The surface this binder covers is mostly helical, with a stretch of strand along one side, and it mixes nonpolar side chains with charged ones. It belongs to an ABM domain-containing protein from Saccharibacter, and the binder is a minibinder of 94 residues.

Target sequence: MTEAAGVTAIVTFPESRHDEGLSLFQRHLPMLRAYDGCRRFVVSHDIRARGVFTIHEEWVSEAHLDVHLKDKAITAIFAEIDALGGQITNIFTKEVHAS

Starting binder sequence: MDRERLKRIATAIVERYFEDKGIEPTKLEVKPPNENFYSYSDAFLIIKAIEDGEEKEYVGAMFLEGDKVTLAIKTLEDGSVDFDEYEADLEELE

Predicted complex (target, then binder):
């Protein structure tokens, strides 16, 4: 059984590129959310630091996430983030449930 | 991978892609993929080109997959999320 998979990411752009980073996410969110197996794709920005964004994703399975990450359209978005000076830190997660 | 070879291949596929569109590329920067991204490409590209007398910027990624080279490319302006893919035989580019 493949379990649901999560991603938590922080994307940091230079402060001067905050609006460009915001625009990038606003333009791409509909297509990012449309990938097969995407249950959640939420981007937020830090209210106390310009240029800092968080991404929280949930996927039906690790296999669905892997197909998403291997799509060349996604790599092109990564290239755009890089061109804006974006730095990314991410972790792949499994939800911790209450006992 | 040989950086000069990557630059030659990238230059060739970018020129071919824009030739089909009647657009003149004027600058190409070829970068290794950023290690902090979960990326399967062989290079990131920053491209400037003259379209209708105006300079426009594009970003892309290049993939070497056997005897094929694929360019995934999108504009930085126009607000478009659409990207394009262009594939060529490696032997035609070297």
């Amino acid at each position: 059984m493949t379990e649901a998979a999560g991603v938590t990411a922080i994307v940091t752009f230079p402060e001067s590129r905050h609006d460009e980073g915001l625009s990038l996410f606003q333009r791409h969110l509909p297509m990012l959310r449309a990938y097969d197996g995407c249950r959640r794709f939420v981007v937020s920005h830090d209210i106390r630091a310009r240029g800092v964004f968080t991404i929280h994703e949930e996927w039906v399975s690790e296999a669905h996430l892997d197909v998403h990450l291997k799509d060349k359209a996604i790599t092109a978005i990564f290239a755009e983030i890089d061109a804006l000076g974006g730095q990314i830190t991410n972790i792949f997660t499994k939800e911790v449930h209450a006992s | 991978m040989d950086r000069e070879r990557l630059k030659r291949i990238a230059t060739a596929i970018v020129e071919r892609y824009f030739e089909d569109k009647g657009i003149e590329p004027t600058k190409l920067e070829v970068k290794p993929p950023n290690e902090n991204f979960y990326s399967y490409s062989d290079a990131f590209l920053i491209i400037k080109a003259i379209e209708d007398g105006e300079e426009k910027e594009y970003v892309g990624a290049m993939f070497l997959e056997g005897d094929k080279v694929t360019l995934a490319i999108k504009t930085l302006e126009d607000g478009s999320v659409d990207f394009d893919e262009y594939e060529a035989d490696l032997e035609e580019l070297e």

Nothing here comes from the bench: every structure and every effect on binding is a model's prediction. Each variant is made from the parent sequence, meaning the best design so far, and is compared with it. Edits are carried forward only where stated, and residues are the binder's unless assigned to the target.

Does the binder fare better or worse with glycine in place of Phe37 and arginine in place of Ala72? Phe37, in a loop, rests on target Phe78, Asp82 and Ile88, while Ala72, on strand 4, grazes target Lys72.

Result: Predicted binding is far worse. The variant cannot be placed reliably on the target, so its contacts are unknown. Losing an aromatic anchor and bringing a bulky positive group near a lysine could both hurt, but their effects are not separated.

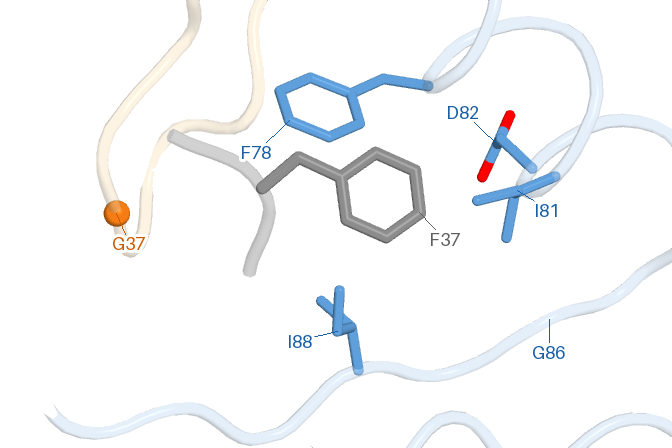
Glycine in place of Phe37, overlaid on the parent's pose near target Phe78, Asp82 and Ile88, with the old side chain gray, the new residue orange and the target's residues blue. These views use one predicted model apiece and draw its polar contacts as dashes; a bond that most other predictions lack is treated as absent in the text.

Is it neutral to put alanine in place of Thr70 and methionine in place of Phe83? Thr70, on strand 4, lies against target Lys72, and loop residue Phe83 against target Ala73.

Result: Yes, about neutral in the prediction. Ala70 only brushes target Lys72 and Glu85 stops leaning on it, while Met83 meets both that lysine and target Ala73. The flexible methionine may make up for the lost packing.

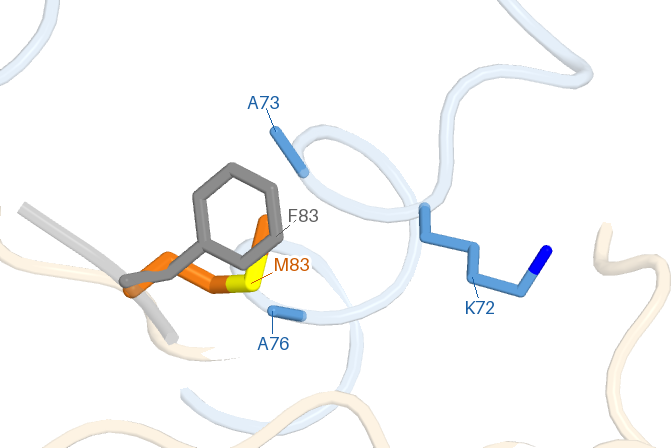
Methionine in place of Phe83, beside target Lys72, Ala73 and Ala76.

Is binding up, down or flat with valine in place of Glu65 and glutamine in place of Glu85? Glu65, on strand 3, forms a salt bridge with target Lys72. Glu85, on strand 5, touches the same lysine and sits near the like charge of target Asp71.

Result: Sharply down, as modelled. Gln85 still touches the lysine, but Val65 has no lasting contact with the target. The lost salt bridge probably outweighs any relief of repulsion, though the edits are tested together.

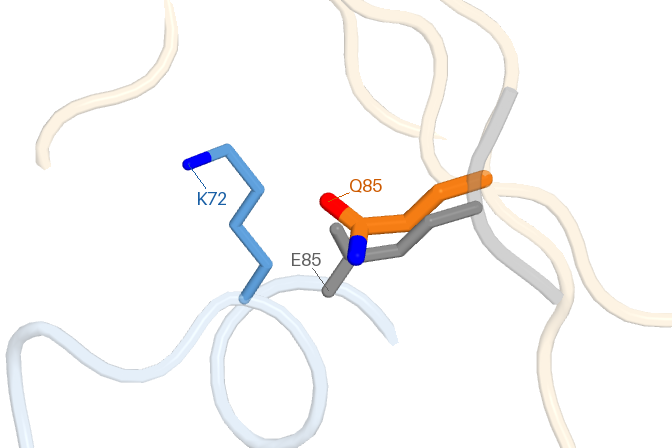
Glutamine in place of Glu85, beside target Lys72.

What is the effect of alanine in place of both Phe63 and Val81? Phe63, on strand 3, covers target Lys72 and Thr75, and loop residue Val81 meets target Arg27 and His28.

Result: Unfavourable, with computed binding suffering greatly. Ala63 hardly reaches target Lys72, and Ala81 keeps only target His28. Thr70 trades packing on the lysine for a hydrogen bond, and Asn34 loses its hydrogen bond to target Asp82. Reduced nonpolar coverage is a likely cause, at either site or both.

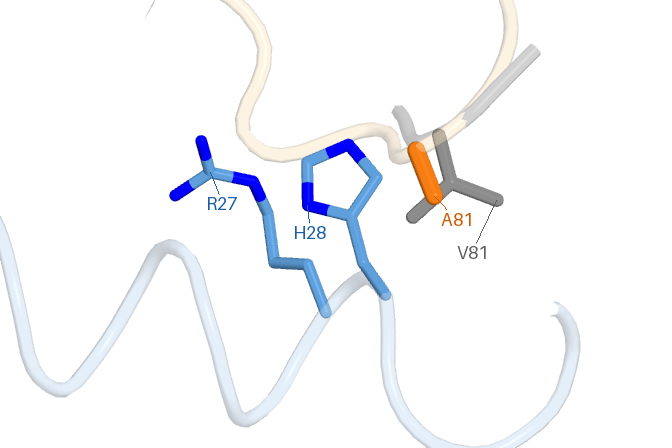
Alanine in place of Val81, beside target Arg27 and His28.

What does glutamate in place of Phe63 do to binding? This exchanges the ring lying on target Lys72 and Thr75 for a negative charge.

Result: It impairs predicted binding. Glu63 forms a salt bridge with target Lys72 but leaves target Thr75, and both Asn34 and Phe37 lose contacts with target Asp82. An added charge pair apparently cannot replace the ring's broad packing surface.

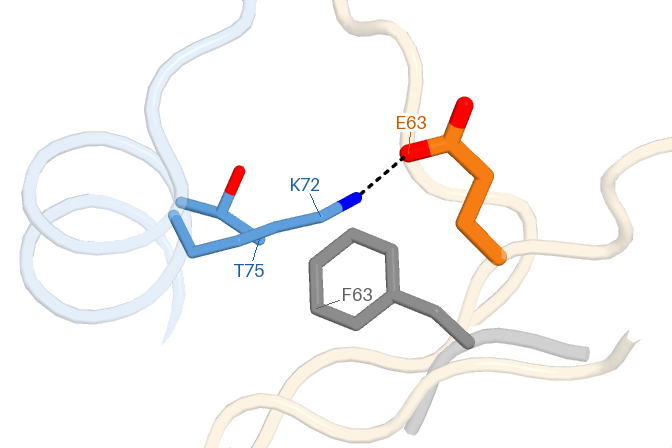
Glutamate in place of Phe63, beside target Lys72 and Thr75.

Is binding better or worse with serine in place of Asp78, a loop residue with no consistent target contact?

Result: Neither; modelled binding looks about equal. Ser78 skims target Arg27, while Asn36 comes to touch target Ile88 and Ile46 target Ala83. The position seems too peripheral for this exchange to matter, and the starting design remains the parent sequence.

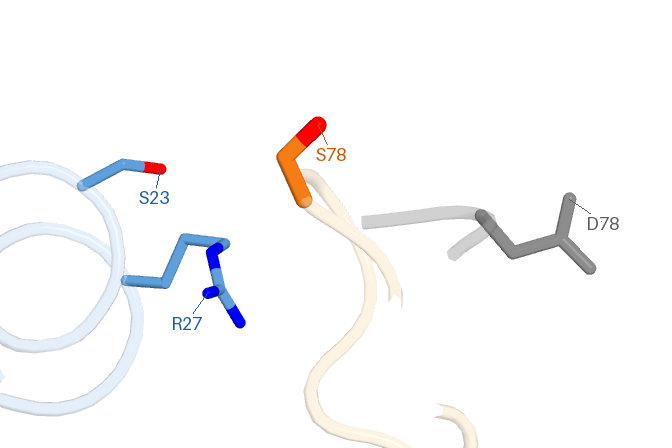
Serine in place of Asp78 near target Ser23 and Arg27, with the old binder overlaid on the new pose.

Are asparagine in place of Glu77 and threonine in place of Glu87 neutral for binding? Neither glutamate, the first in a loop and the second on strand 5, holds a contact with the target.

Result: No, the pair is predicted to be beneficial, and both edits enter the parent sequence. Asn77 lies against target Glu20 and hydrogen-bonds to it, and makes a backbone hydrogen bond with target Glu80. Thr87 stays out of contact. A neutral amide plausibly suits these acidic neighbours better than another acid, although neither edit can be credited alone.

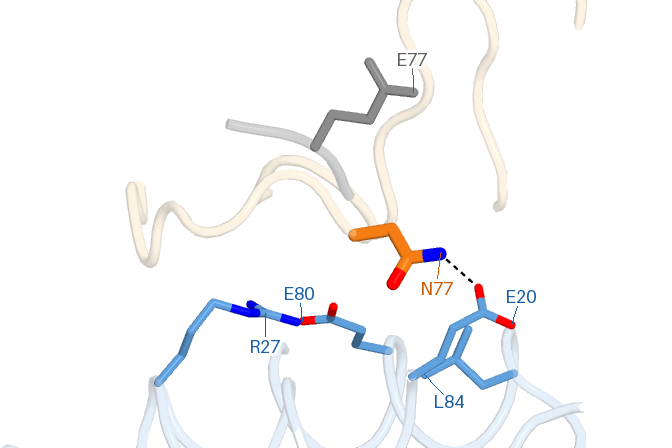
Asparagine in place of Glu77, among target Glu20, Arg27, Glu80 and Leu84.

Up, down or flat: where does binding go with leucine in place of Ala72? In the new parent sequence, this alanine sits against target Lys72.

Result: Far down, by prediction. Leu72 touches target Lys72 and Ala76, but Lys74 loses its hydrogen bond to target His28 and its packing on target Ala76, and Leu76 shifts from target Glu80 to target Ala83. The larger side chain seems to push its neighbours off their partners.

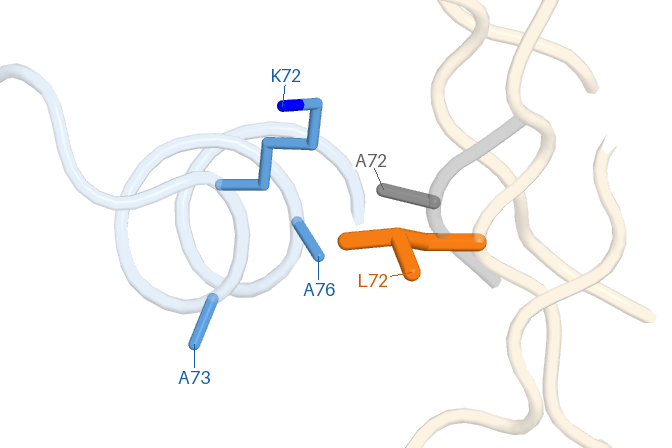
Leucine in place of Ala72, beside target Lys72, Ala73 and Ala76.

How would one characterise glutamine in place of Ala72? Here a longer, polar side chain replaces the methyl group touching target Lys72.

Result: Strongly unfavourable for computed binding. Gln72 also reaches target Lys72 and Ala76, and Lys74 and Leu76 give up the same contacts as with leucine. Since polar and nonpolar replacements behave alike, size is the likely problem.

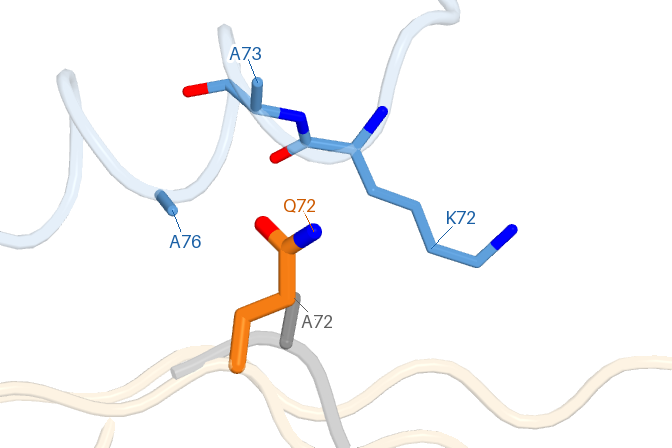
Glutamine in place of Ala72, beside target Lys72, Ala73 and Ala76.

What happens to binding with methionine in place of Phe37? The ring now nestles among target Phe78, Ile81, Asp82 and Ile88.

Result: Binding is expected to weaken. Met37 keeps target Asp82 and Ile88 but loses target Phe78 and Ile81. New backbone hydrogen bonds from Met37 and Asn36 to target Asn90 do not make up the difference, suggesting that this hydrophobic patch is better filled by a broad ring than by a slender chain.

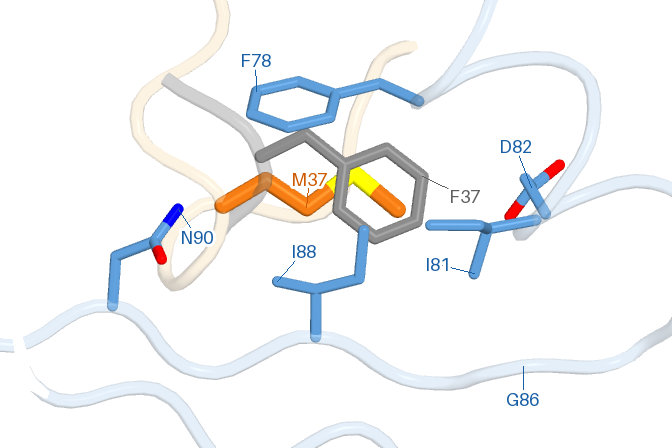
Methionine in place of Phe37, among target Phe78, Ile81, Asp82, Ile88 and Asn90.

Does leucine in place of Phe63 leave binding better or worse? The side chain spanning target Lys72 and Thr75 stays nonpolar but becomes smaller.

Result: Much worse, as computed. Leu63 holds target Lys72 but not target Thr75, and Asn77 loses its packing on target Glu20 and its backbone hydrogen bond with target Glu80. Alanine and glutamate miss the threonine too, so the ring's reach probably matters beyond its hydrophobicity.

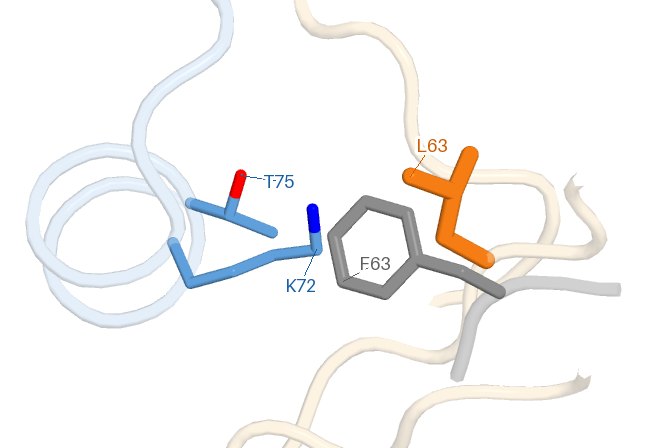
Leucine in place of Phe63, beside target Lys72 and Thr75.

Is tryptophan in place of Glu65, the salt-bridge partner of target Lys72, a neutral edit?

Result: No, it is predicted to be highly detrimental. Trp65 finds no stable contact with the target. As a single edit, it strengthens the inference from the valine variant that the charge pair is important.

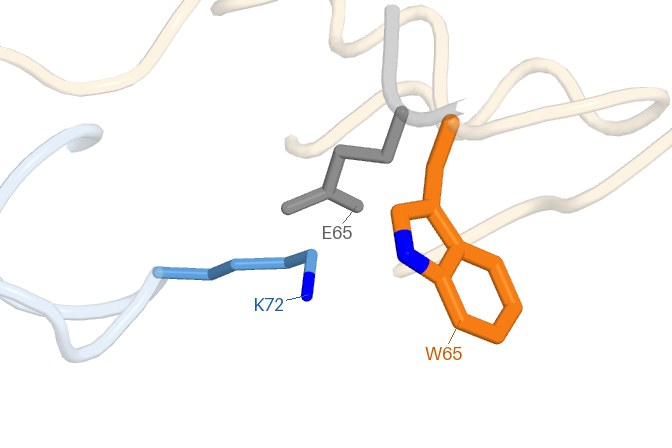
Tryptophan in place of Glu65, beside target Lys72.

Does binding rise, fall or stay flat with aspartate in place of Glu85? The glutamate leans on target Lys72, and aspartate carries the same charge on a chain one carbon shorter.

Result: Modelled binding falls steeply. Asp85 makes no steady contact, and Asn77 loses part of its hold on target Glu20 and its bond with target Glu80. Shorter reach may be responsible, but the contacts explain this only partly, since Glu85 also leaves the lysine in the neutral variant carrying Ala70 and Met83.

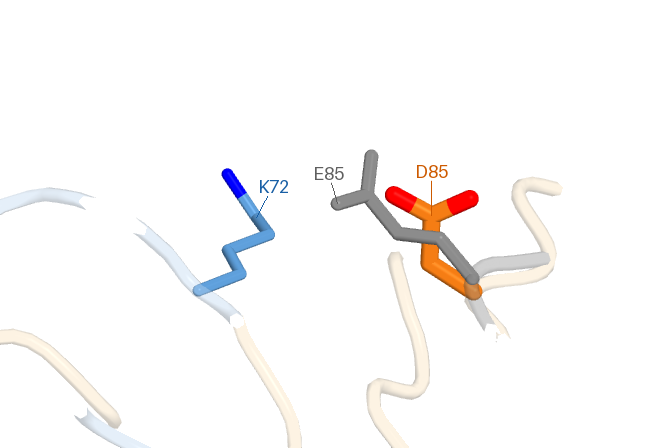
Aspartate in place of Glu85, beside target Lys72.

What is the effect of histidine in place of Phe44? This strand 2 ring lies across target Phe78, Ala79 and Asp82.

Result: Unfavourable; predicted binding suffers. His44 keeps those partners and adds a hydrogen bond to target Asp82, but Val59 leaves target Ala79 and Lys74 leaves target Ala76. A smaller, more polar ring is probably a poorer cover for this largely nonpolar spot.

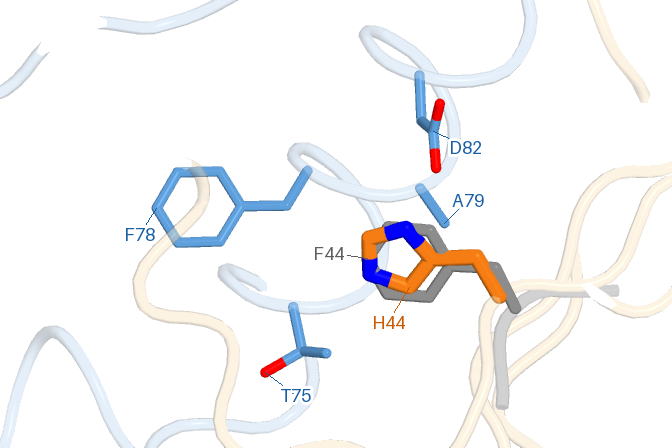
Histidine in place of Phe44, among target Thr75, Phe78, Ala79 and Asp82.

What does glutamine in place of Tyr38 do to binding? In the parent sequence, this loop tyrosine rests on target Phe92.

Result: It enhances computed binding, and Gln38 joins Asn77 and Thr87 in the parent sequence. The glutamine rests on the same phenylalanine and nothing changes elsewhere, so the contacts do not explain the gain.

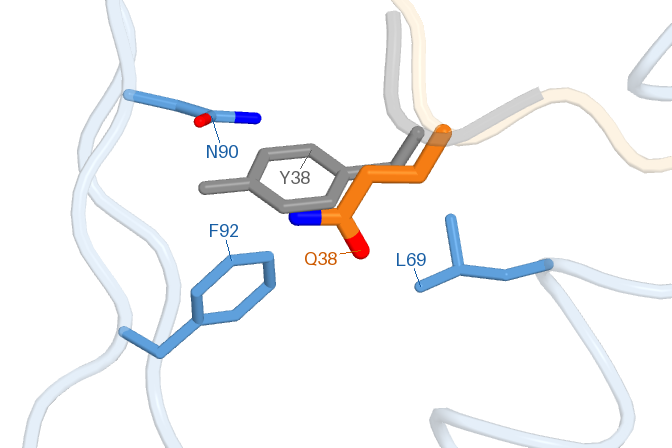
Glutamine in place of Tyr38, near target Leu69, Asn90 and Phe92.

Is the binder better or worse off with aspartate in place of Glu65? The side chain paired with target Lys72 keeps its charge and becomes shorter.

Result: Far worse off, in the prediction. Asp65 has no settled contact with the target, Asn34 loses its hydrogen bond to target Asp82, and Leu76 leaves target Leu84. Together with valine and tryptophan, this suggests that the position needs both a negative charge and the length to deliver it.

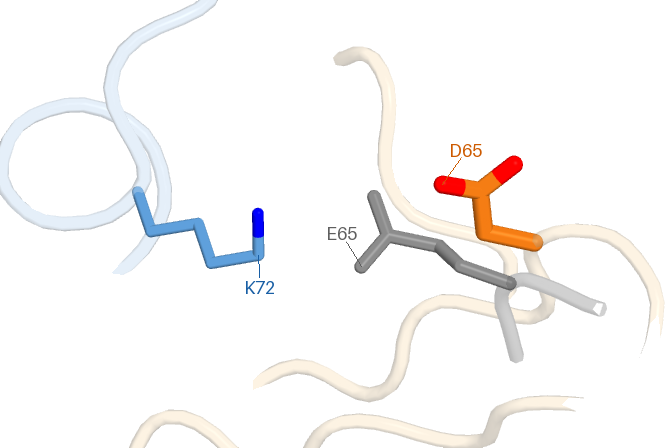
Aspartate in place of Glu65, beside target Lys72.

Is leucine in place of Ala72 neutral now that the parent sequence carries Gln38? Here the alanine lightly brushes target Lys72 and Ala76.

Result: No, it is again very detrimental to modelled binding. Leu72 presses on both residues, while Lys74 loses its hydrogen bond to target His28 and its packing on target Ala76, and Leu76 leaves target Glu80. New packing on target Ala83 does not compensate, and crowding remains the likely reason.

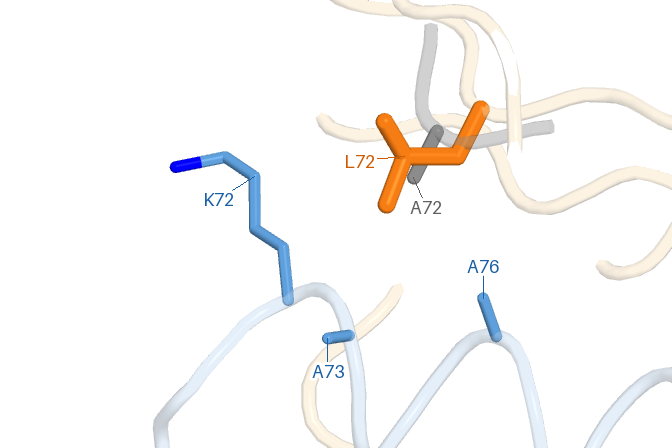
Leucine in place of Ala72, with target Lys72, Ala73 and Ala76.

Is binding up, down or flat with glycine in place of Tyr40 and serine in place of Glu91? Both sit in loops, Tyr40 against target Lys70 and Glu91 with no regular target partner.

Result: Down by a wide margin, as predicted. Neither new residue holds a contact, although Ser39 now meets target Thr75 and Val81 meets target Arg27 and His28. Glycine may cost both the ring's packing and some loop rigidity, but the serine's share is unknown.

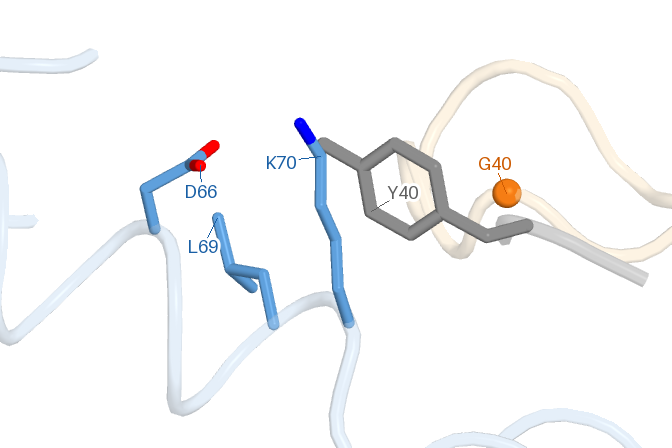
Glycine in place of Tyr40, near target Asp66, Leu69 and Lys70.

The best design overall carries glutamine in place of Tyr38, asparagine in place of Glu77 and threonine in place of Glu87. It is predicted to bind better than the starting design, and its interface is modelled with confidence.

Final binder sequence: MDRERLKRIATAIVERYFEDKGIEPTKLEVKPPNENFQSYSDAFLIIKAIEDGEEKEYVGAMFLEGDKVTLAIKTLNDGSVDFDEYTADLEELE

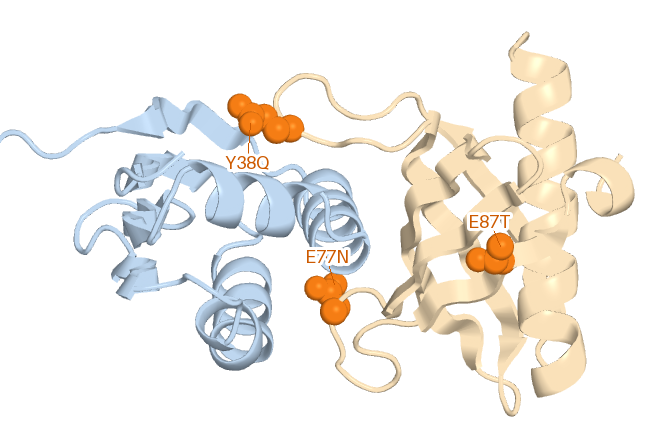
The whole final complex, with the target pale blue, the binder pale orange and the changed side chains of Gln38, Asn77 and Thr87 as orange spheres.

What, then, does this target want from a binder? The predictions favour phenylalanine at binder positions 37 and 44, covering the patch around target Phe78, and at 63, spanning target Lys72 and Thr75. Around that lysine they also favour full-length glutamates, Glu65 for the salt bridge and Glu85 nearby, and a side chain as small as alanine at binder position 72, which appears to let Lys74 engage target His28 and Ala76. Tyr40 looks worth keeping, though the evidence comes from a paired edit.

Toward the edges, the predictions favour glutamine at position 38 and, together with Thr87, a neutral hydrogen-bonding asparagine at 77 facing target Glu20 and Glu80. Serine at 78 is tolerated, as is Ala70 combined with Met83. The things to avoid, by these predictions, are replacing the rings at 37, 44 and 63, shortening the glutamates at 65 and 85, removing the charge at 65, and adding bulk at 72, even where the new side chain offers a contact of its own.